# Side-chain swaps in a nanobody against a Sphingomonadales toxin

The starting design was a 119-residue nanobody modelled against a largely helical face of a toxin from Sphingomonadales.

Target sequence: MSFKGQNVDLTLAVEEDLAEIWRYSFDRWGIKKADSYFDNLVACCEKIGDCGVRSKATEGLPLGVEVMRCQEHYIFFMPDDRSIILAILHGSMDMLHHVKDRL

Starting nanobody: EVQLQESGGGLVQAGGSLRLSCAASGRTDSIRLMGWFRQAPGKEREFVAEIFWDGGSTYYADSVKGRFTISRDNAKNTVYLQMNSLKPEDTAVYYCAAAAGIRLYYRYWGQGTQVTVSS

Structure prediction before any mutation:
């Protein structure tokens, strides 16, 4: 059983983020690397739910929103009893704009 | 456990149309999305199209956009790939795939069906 990785919720928008990341990774590096990269992102999301994350101090984020770097992506979330993942964005994107659009 | 069975492959002339089907059986209630991939001789397997079970959102590879349409029949646990304006470059083995659960994103794969587009 999961240690308790069930204190995190993924929105439909985040499921689509993950799908896009998998497709991009698959097209570039094939299925093994796409699955590995994807599984690591899921593991990071589970860590957020387990409250074992290192949050980055962040200027410009909306109140209550925190960020965790995972590989080449940044996971934006609202910590709570059941933390909510808002977005999983590549570091080259206009991340603050995208996060605000999801609130 | 999910089993996938493709059908509908065959030989078709360039400019023609073909419809592939993929029937899912077993624990189909766990499926989150289904997709089509293809592998031409000597090439890596590539993404073609996918459809989400919730909401029905679809995504296509650029090489097939406007020519191929993915759809599903929930009652039959079946997805379809309608392939129009076929080109010789579309010749490949086409694989159906399904995502169920979180890890190993596309966990289940069919055996493939051959599509050959002649000039």
């Amino acid at each position: 059983m999961s240690f308790k990785g069930q204190n995190v919720d993924l929105t439909l928008a985040v499921e689509e983020d993950l799908a896009e990341i998998w497709r991009y990774s698959f097209d570039r590096w094939g299925i093994k690397k796409a699955d590995s990269y994807f599984d690591n992102l899921v593991a990071c999301c589970e860590k957020i739910g387990d409250c074992g994350v290192r949050s980055k101090a962040t200027e410009g984020l909306p109140l209550g929103v925190e960020v965790m770097r995972c590989q080449e992506h940044y996971i934006f979330f609202m910590p709570d009893d059941r933390s909510i993942i808002l977005a999983i964005l590549h570091g080259s994107m206009d991340m603050l704009h995208h996060v605000k659009d999801r609130l | 456990e999910v089993q996938l069975q493709e059908s509908g492959g065959g030989l078709v002339q360039a400019g023609g149309s073909l419809r592939l089907s993929c029937a899912a059986s077993g624990r189909t209630d766990s499926i989150r999305l289904m997709g089509w991939f293809r592998q031409a001789p000597g090439k890596e397997r590539e993404f073609v199209a996918e459809i989400f079970w919730d909401g029905g959102s679809t995504y296509y590879a650029d090489s097939v956009k406007g020519r191929f349409t993915i759809s599903r029949d929930n009652a039959k646990n079946t997805v379809y790939l309608q392939m129009n304006s076929l080109k010789p470059e579309d010749t490949a083995v086409y694989y159906c795939a399904a995502a169920a659960g979180i890890r190993l994103y596309y966990r289940y794969w069919g055996q493939g069906t051959q599509v050959t587009v002649s000039s």

Residues are numbered sequentially along each chain, not by an antibody scheme. The binder's CDR2 loop lay against target Glu16, Ala19 and Arg23, while CDR3 reached Ala19, Trp22 and the stretch from Asp35 to Glu46. Framework side chains covered target Trp22, Arg23, Phe26 and Ile31. All structures and binding effects were computed, so they are plausible estimates rather than measurements.

## R103K

Binder Arg103, in CDR3, formed a salt bridge with target Glu46. Introduced into the binder, R103K left the predicted affinity about the same. Lysine lay against target Asp39 instead, suggesting that the bridge was dispensable. The starting nanobody remained the working design.

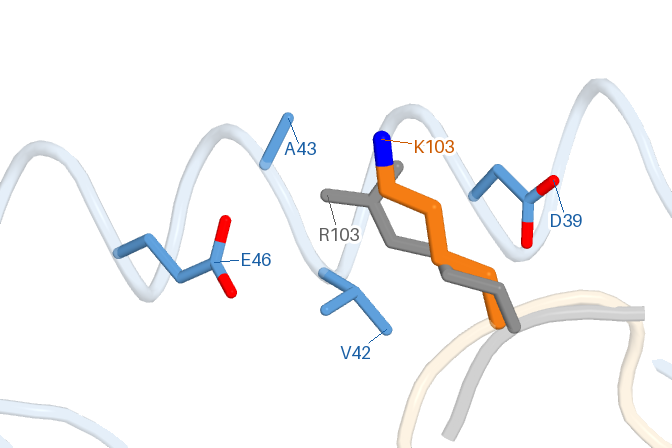
R103K beside target Asp39, Val42, Ala43 and Glu46, with the old side chain gray, the new one orange and target residues blue. These views use one predicted model apiece and draw its polar contacts as dashes; only those that persist from model to model count as bonds in the text.

## E50K, Y59R and R103Y

Binder Glu50 paired with target Arg23, Tyr59 touched that arginine and hydrogen-bonded to Glu16, and Arg103 paired with Glu46. The variant bearing all three swaps was predicted to engage the target far less tightly than the working design and was dropped. No reliable pose emerged. A lysine facing Arg23 may have been repelled, but no swap was tested alone.

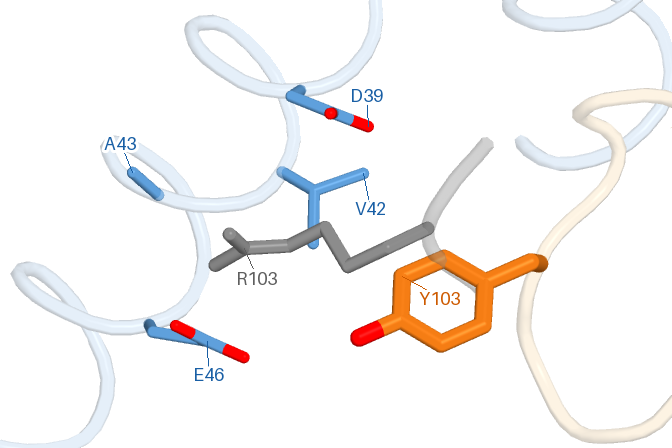
R103Y, overlaid on the earlier pose, with target Asp39, Val42, Ala43 and Glu46.

## Y59P and L104Q

Binder Tyr59 contacted target Glu16 and Arg23, while Leu104 rested on Asp35 and made a backbone hydrogen bond to Asp39. With both swaps made, the working design was outperformed in the prediction, and this variant replaced it. Pro59 still touched Arg23, Gln104 kept the backbone bond, and binder Ser57 gained a backbone hydrogen bond to Glu16. Proline may have settled CDR2, although the two contributions could not be separated.

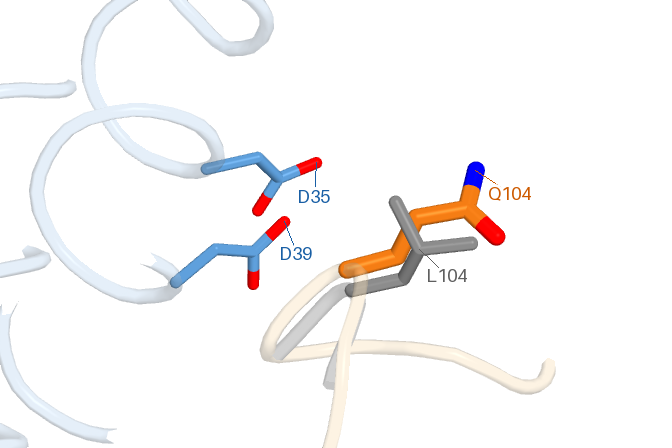
L104Q with target Asp35 and Asp39.

## Y106D

Binder Tyr106, in CDR3, lay against target Trp22. Introducing Y106D compromised the predicted affinity, and the swap was discarded. Aspartate found no lasting partner, and binder Arg107 took up contact with Trp22. Elsewhere, Phe47 lost target Phe26, Tyr105 lost Ala19, and Gln104 lost its bond to Asp39. A small, charged side chain probably could not replace an aromatic ring against tryptophan.

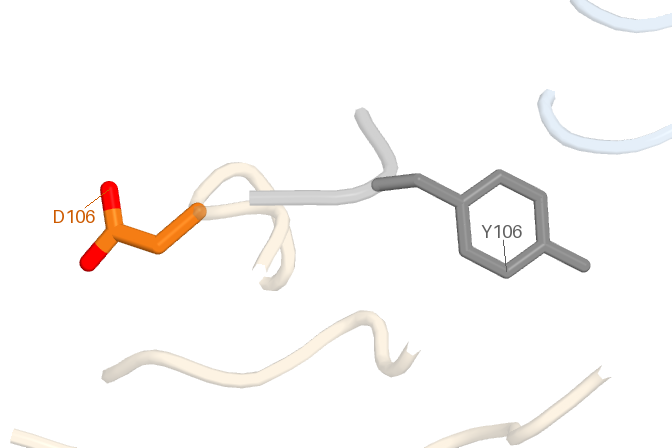
Y106D, with the earlier binder overlaid on the new pose.

## F52Q and Y106E

Binder Phe52, in CDR2, covered target Glu15, Glu16 and Ala19, and Tyr106 met Trp22. The binder bearing both swaps was expected to hold the target far less tightly than the working design, which was kept. The pose moved, Gln52 touched only Glu16, and Glu106 made no stable contact. The losses seen with Y106D recurred, and removing a second ring probably compounded them.

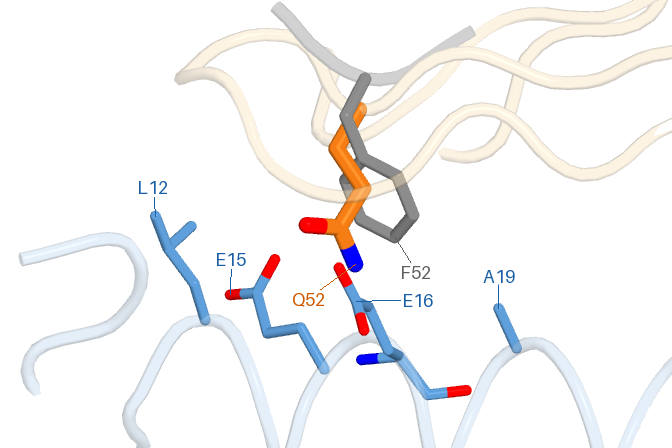
F52Q with target Leu12, Glu15, Glu16 and Ala19.

## Q104L and Y106N

Binder Gln104 made a backbone hydrogen bond to target Asp39, and Tyr106 leaned on Trp22. Against a variant with both swapped, the working design remained the better predicted binder. In a shifted pose, Leu104 met target Phe38, Asn106 had no steady partner, and binder Tyr105 left Ala19 and Trp22 for Val42. Since asparagine is neutral, the missing ring seemed a likelier common cause than added charge.

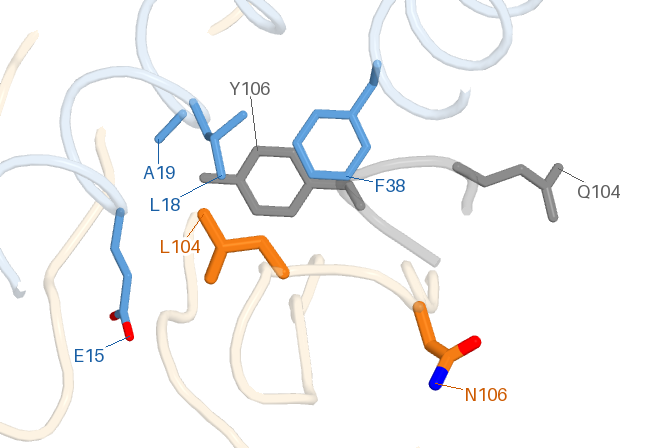
Q104L and Y106N with target Glu15, Leu18, Ala19 and Phe38, the earlier binder overlaid on the new pose.

## A100L

Binder Ala100, in CDR3, had no consistent contact with the target. Introduced into the binder, A100L lowered the computed affinity and was not retained. Leucine made no stable contact either, so the contacts did not explain the loss.

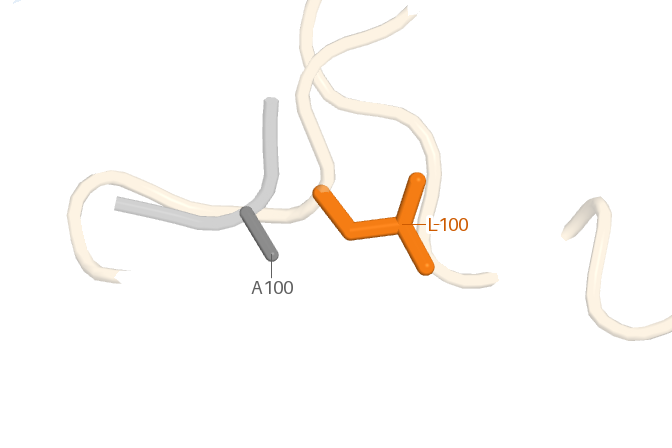
The A100L swap in close-up.

## Y105L

Binder Tyr105 sat among target Ala19, Trp22 and Phe38 and made a backbone hydrogen bond with Asp35. The variant bearing Y105L was predicted to engage the target more tightly and became the working design. Leucine kept the nonpolar contacts without the hydrogen bond. A smaller, aliphatic side chain probably fitted this hydrophobic patch more comfortably.

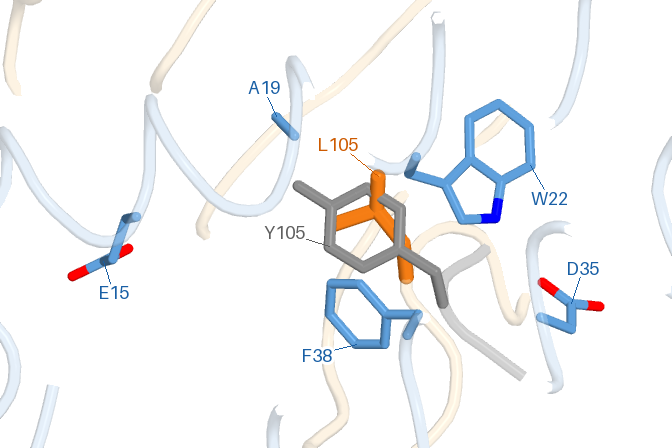
Y105L with target Glu15, Ala19, Trp22, Asp35 and Phe38.

## R32Y, S57R and R103K

Binder Arg32, in CDR1, paired with target Glu15, Ser57 hydrogen-bonded to Glu16, and Arg103 touched Asp39 and Val42 while bridging to Glu46. Once these swaps went ahead, the working design was surpassed in modelled binding, and all three were carried forward.

Arg57 kept the backbone bond to Glu16 and formed salt bridges with Glu16 and Glu20. Binder Tyr32 and Ile102 reached target Met1, and Lys103 lay against Asp39. R103K alone had been neutral earlier, so the gain probably came from the other swaps, with arginine well suited to the acidic helix.

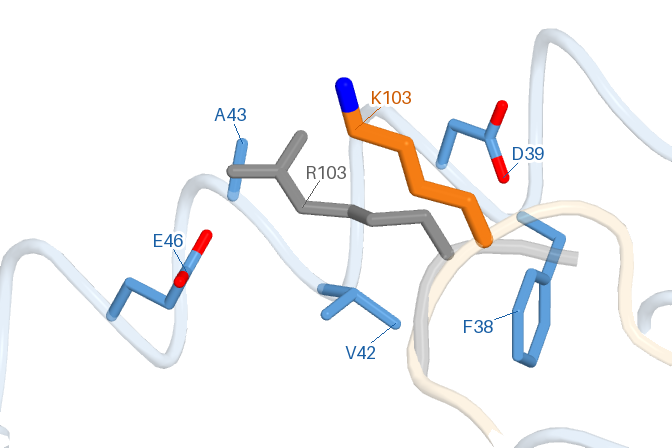
R103K with target Phe38, Asp39, Val42, Ala43 and Glu46.

## G101F

Binder Gly101, in CDR3, only grazed target Met1. Introducing G101F reduced the predicted affinity, so glycine stayed. The ring found no lasting partner, and binder Phe52 lost target Ala19. The loop may need glycine's small size or backbone freedom here.

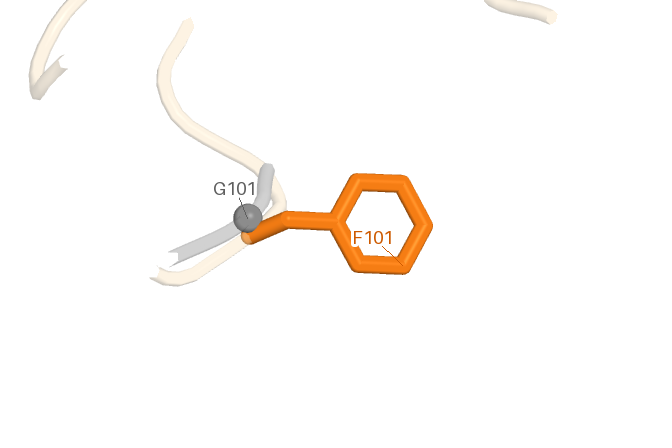
The G101F swap in close-up.

## R57S, P59Y and K103G

Binder Arg57 bridged to target Glu16 and Glu20, Pro59 touched Arg23, and Lys103 touched Asp39. The binder bearing these swaps engaged the target less tightly in the prediction and was set aside. Ser57 and Tyr59 both hydrogen-bonded to Glu16, but the salt bridges were gone, Gly103 only brushed Phe38 and Asp39, and binder Phe52 lost Leu12. This supported a role for Arg57 without isolating it.

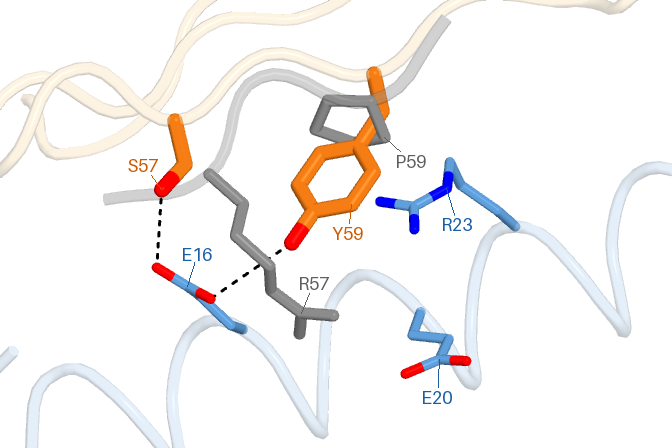
R57S and P59Y with target Glu16, Glu20 and Arg23.

## Y106H

Binder Tyr106 still rested on target Trp22. When Y106H was made, the working design remained by far the better predicted binder. Histidine held no stable contact and the pose shifted, with binder Tyr32 moving from target Met1 to Glu15 and Glu50 no longer packed against Arg23. A smaller, more polar ring was apparently not enough to hold the loop against Trp22.

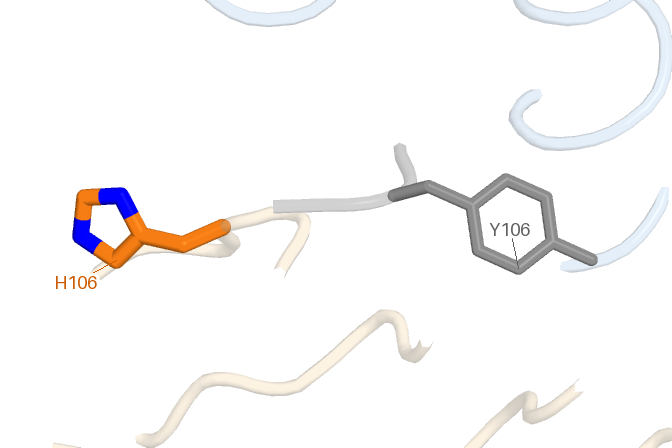
Y106H, with the earlier binder overlaid on the new pose.

## L105Y

Binder Leu105 nestled against target Ala19, Trp22 and Phe38. Reintroducing tyrosine sharply reduced the predicted affinity, and leucine was retained. Tyr105 touched the same residues and regained the backbone hydrogen bond with Asp35, while binder Gln104 lost its packing there. The extra bond apparently did not offset the bulkier ring.

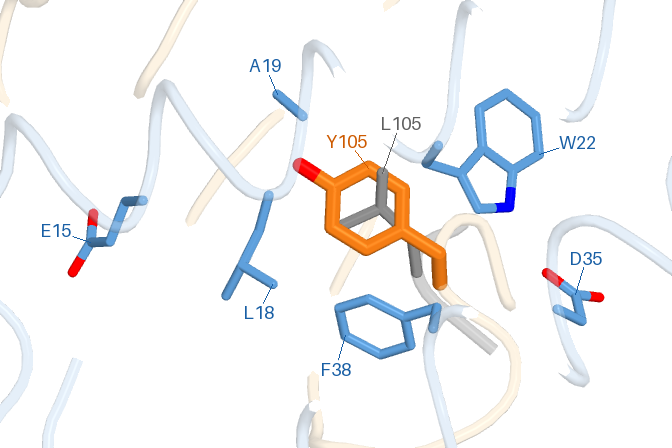
L105Y with target Glu15, Leu18, Ala19, Trp22, Asp35 and Phe38.

## P59V and L105F

Binder Pro59 touched target Arg23, and Leu105 occupied the hydrophobic patch. The variant bearing both swaps was predicted to bind less tightly than the working design and was dropped. Val59 kept Arg23, and Phe105 added contact with Leu18 and a backbone bond with Asp35. However, binder Phe52 lost Leu12, Ile102 lost Met1, and Arg57 lost its backbone bond to Glu16. A ring at 105 may again have disturbed the fit, though valine could have contributed.

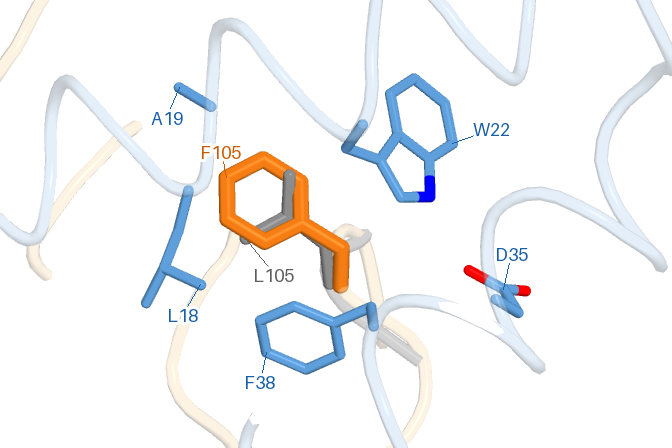
L105F with target Leu18, Ala19, Trp22, Asp35 and Phe38.

## G101D

Binder Gly101 lay just within reach of target Met1. Introduced into the binder, G101D weakened the computed affinity and was rejected. Aspartate made no steady contact, although binder Ile102 gained target Val42. Two very different replacements had now fared worse, pointing to a conformational role for glycine.

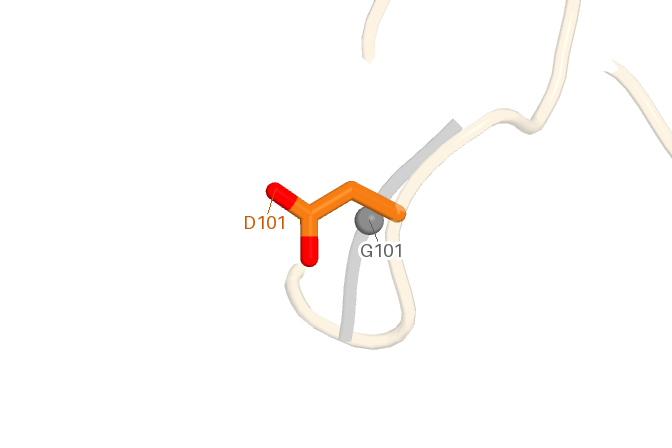
The G101D swap in close-up.

## I102L, Q104N and Y106M

Binder Ile102 touched target Met1 and Phe3, Gln104 engaged Asp35 and Asp39, and Tyr106 met Trp22. The binder bearing all three swaps was expected to bind far less tightly than the working design, which stood. It could not be placed with confidence. Losing Tyr106 was the likeliest cause given earlier variants, but the other swaps could not be excluded.

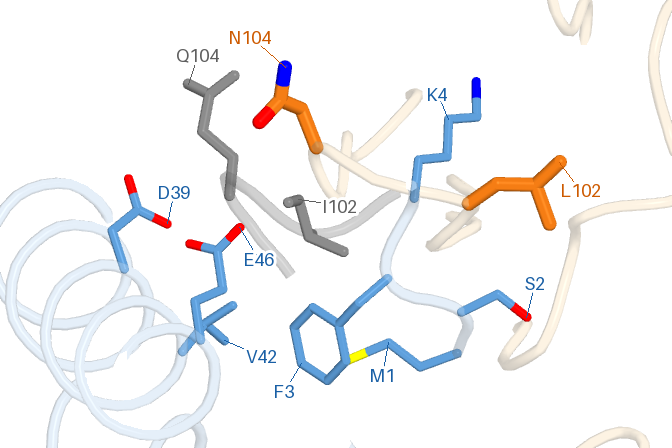
I102L and Q104N, overlaid on the earlier pose, with target Met1, Ser2, Phe3, Lys4, Asp39, Val42 and Glu46.

## L105M and Y106S

Binder Leu105 and Tyr106 both touched target Trp22, with Leu105 also meeting Ala19 and Phe38. With both swapped, the variant fell far behind the working design in predicted binding and was discarded. Met105 had no stable contact, Ser106 lay against Asp35, and binder Arg107 moved onto Trp22. Packing against target Met1 and Asp39 was also lost, suggesting that the original pair anchored much of CDR3.

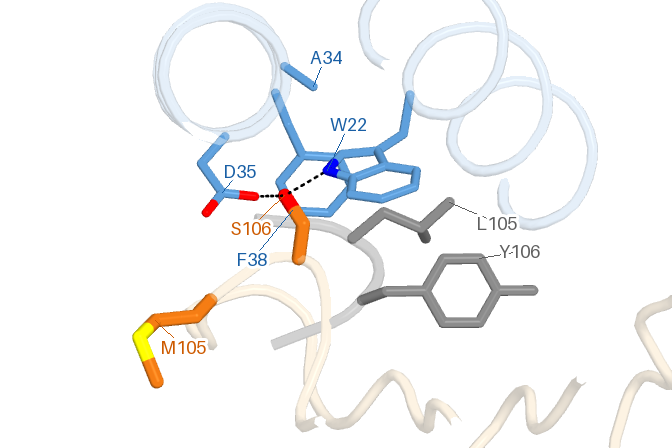
L105M and Y106S with target Trp22, Ala34, Asp35 and Phe38, the earlier binder overlaid on the new pose.

## R32Y, S57R, Y59P, R103K, L104Q and Y105L together

The best design overall carried these six swaps. It was predicted to bind far better than the starting nanobody, with a confidently modelled interface.

Final nanobody: EVQLQESGGGLVQAGGSLRLSCAASGRTDSIYLMGWFRQAPGKEREFVAEIFWDGGRTPYADSVKGRFTISRDNAKNTVYLQMNSLKPEDTAVYYCAAAAGIKQLYRYWGQGTQVTVSS

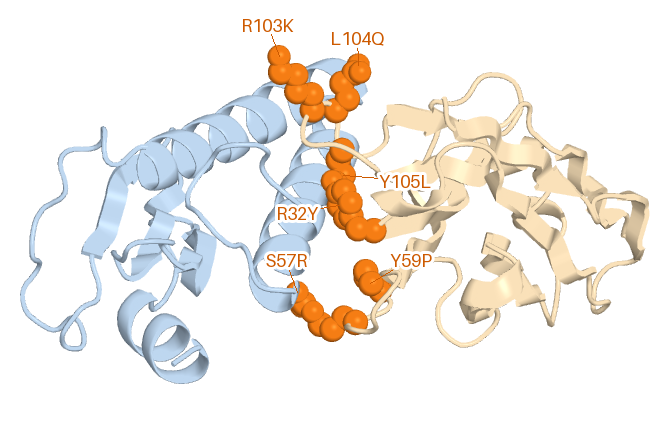
The final complex, with the target pale blue, the binder pale orange and side chains that differ from the start as orange spheres.

The predictions favored a hydrophobic core around target Ala19, Trp22 and Phe38, supplied by leucine at binder position 105 and tyrosine at 106. Framework Phe37, Phe47 and Trp109, never varied, extended this surface over target Phe26 and Ile31.

In CDR2, the favored arrangement matched charges, with Arg57 facing target Glu16 and Glu20 and Glu50 facing Arg23, alongside an aromatic Phe52 and a compact Pro59. Binder Tyr32 and Ile102 covered the target's N-terminus, and Gln104 met Asp35 and Asp39. These preferences were less certain because they came from combined swaps. Position 103 accepted arginine or lysine.

The predictions argued against replacing Tyr106 or Gly101, placing an aromatic ring at 105, enlarging Ala100 to leucine and, more tentatively, setting positive charge opposite target Arg23.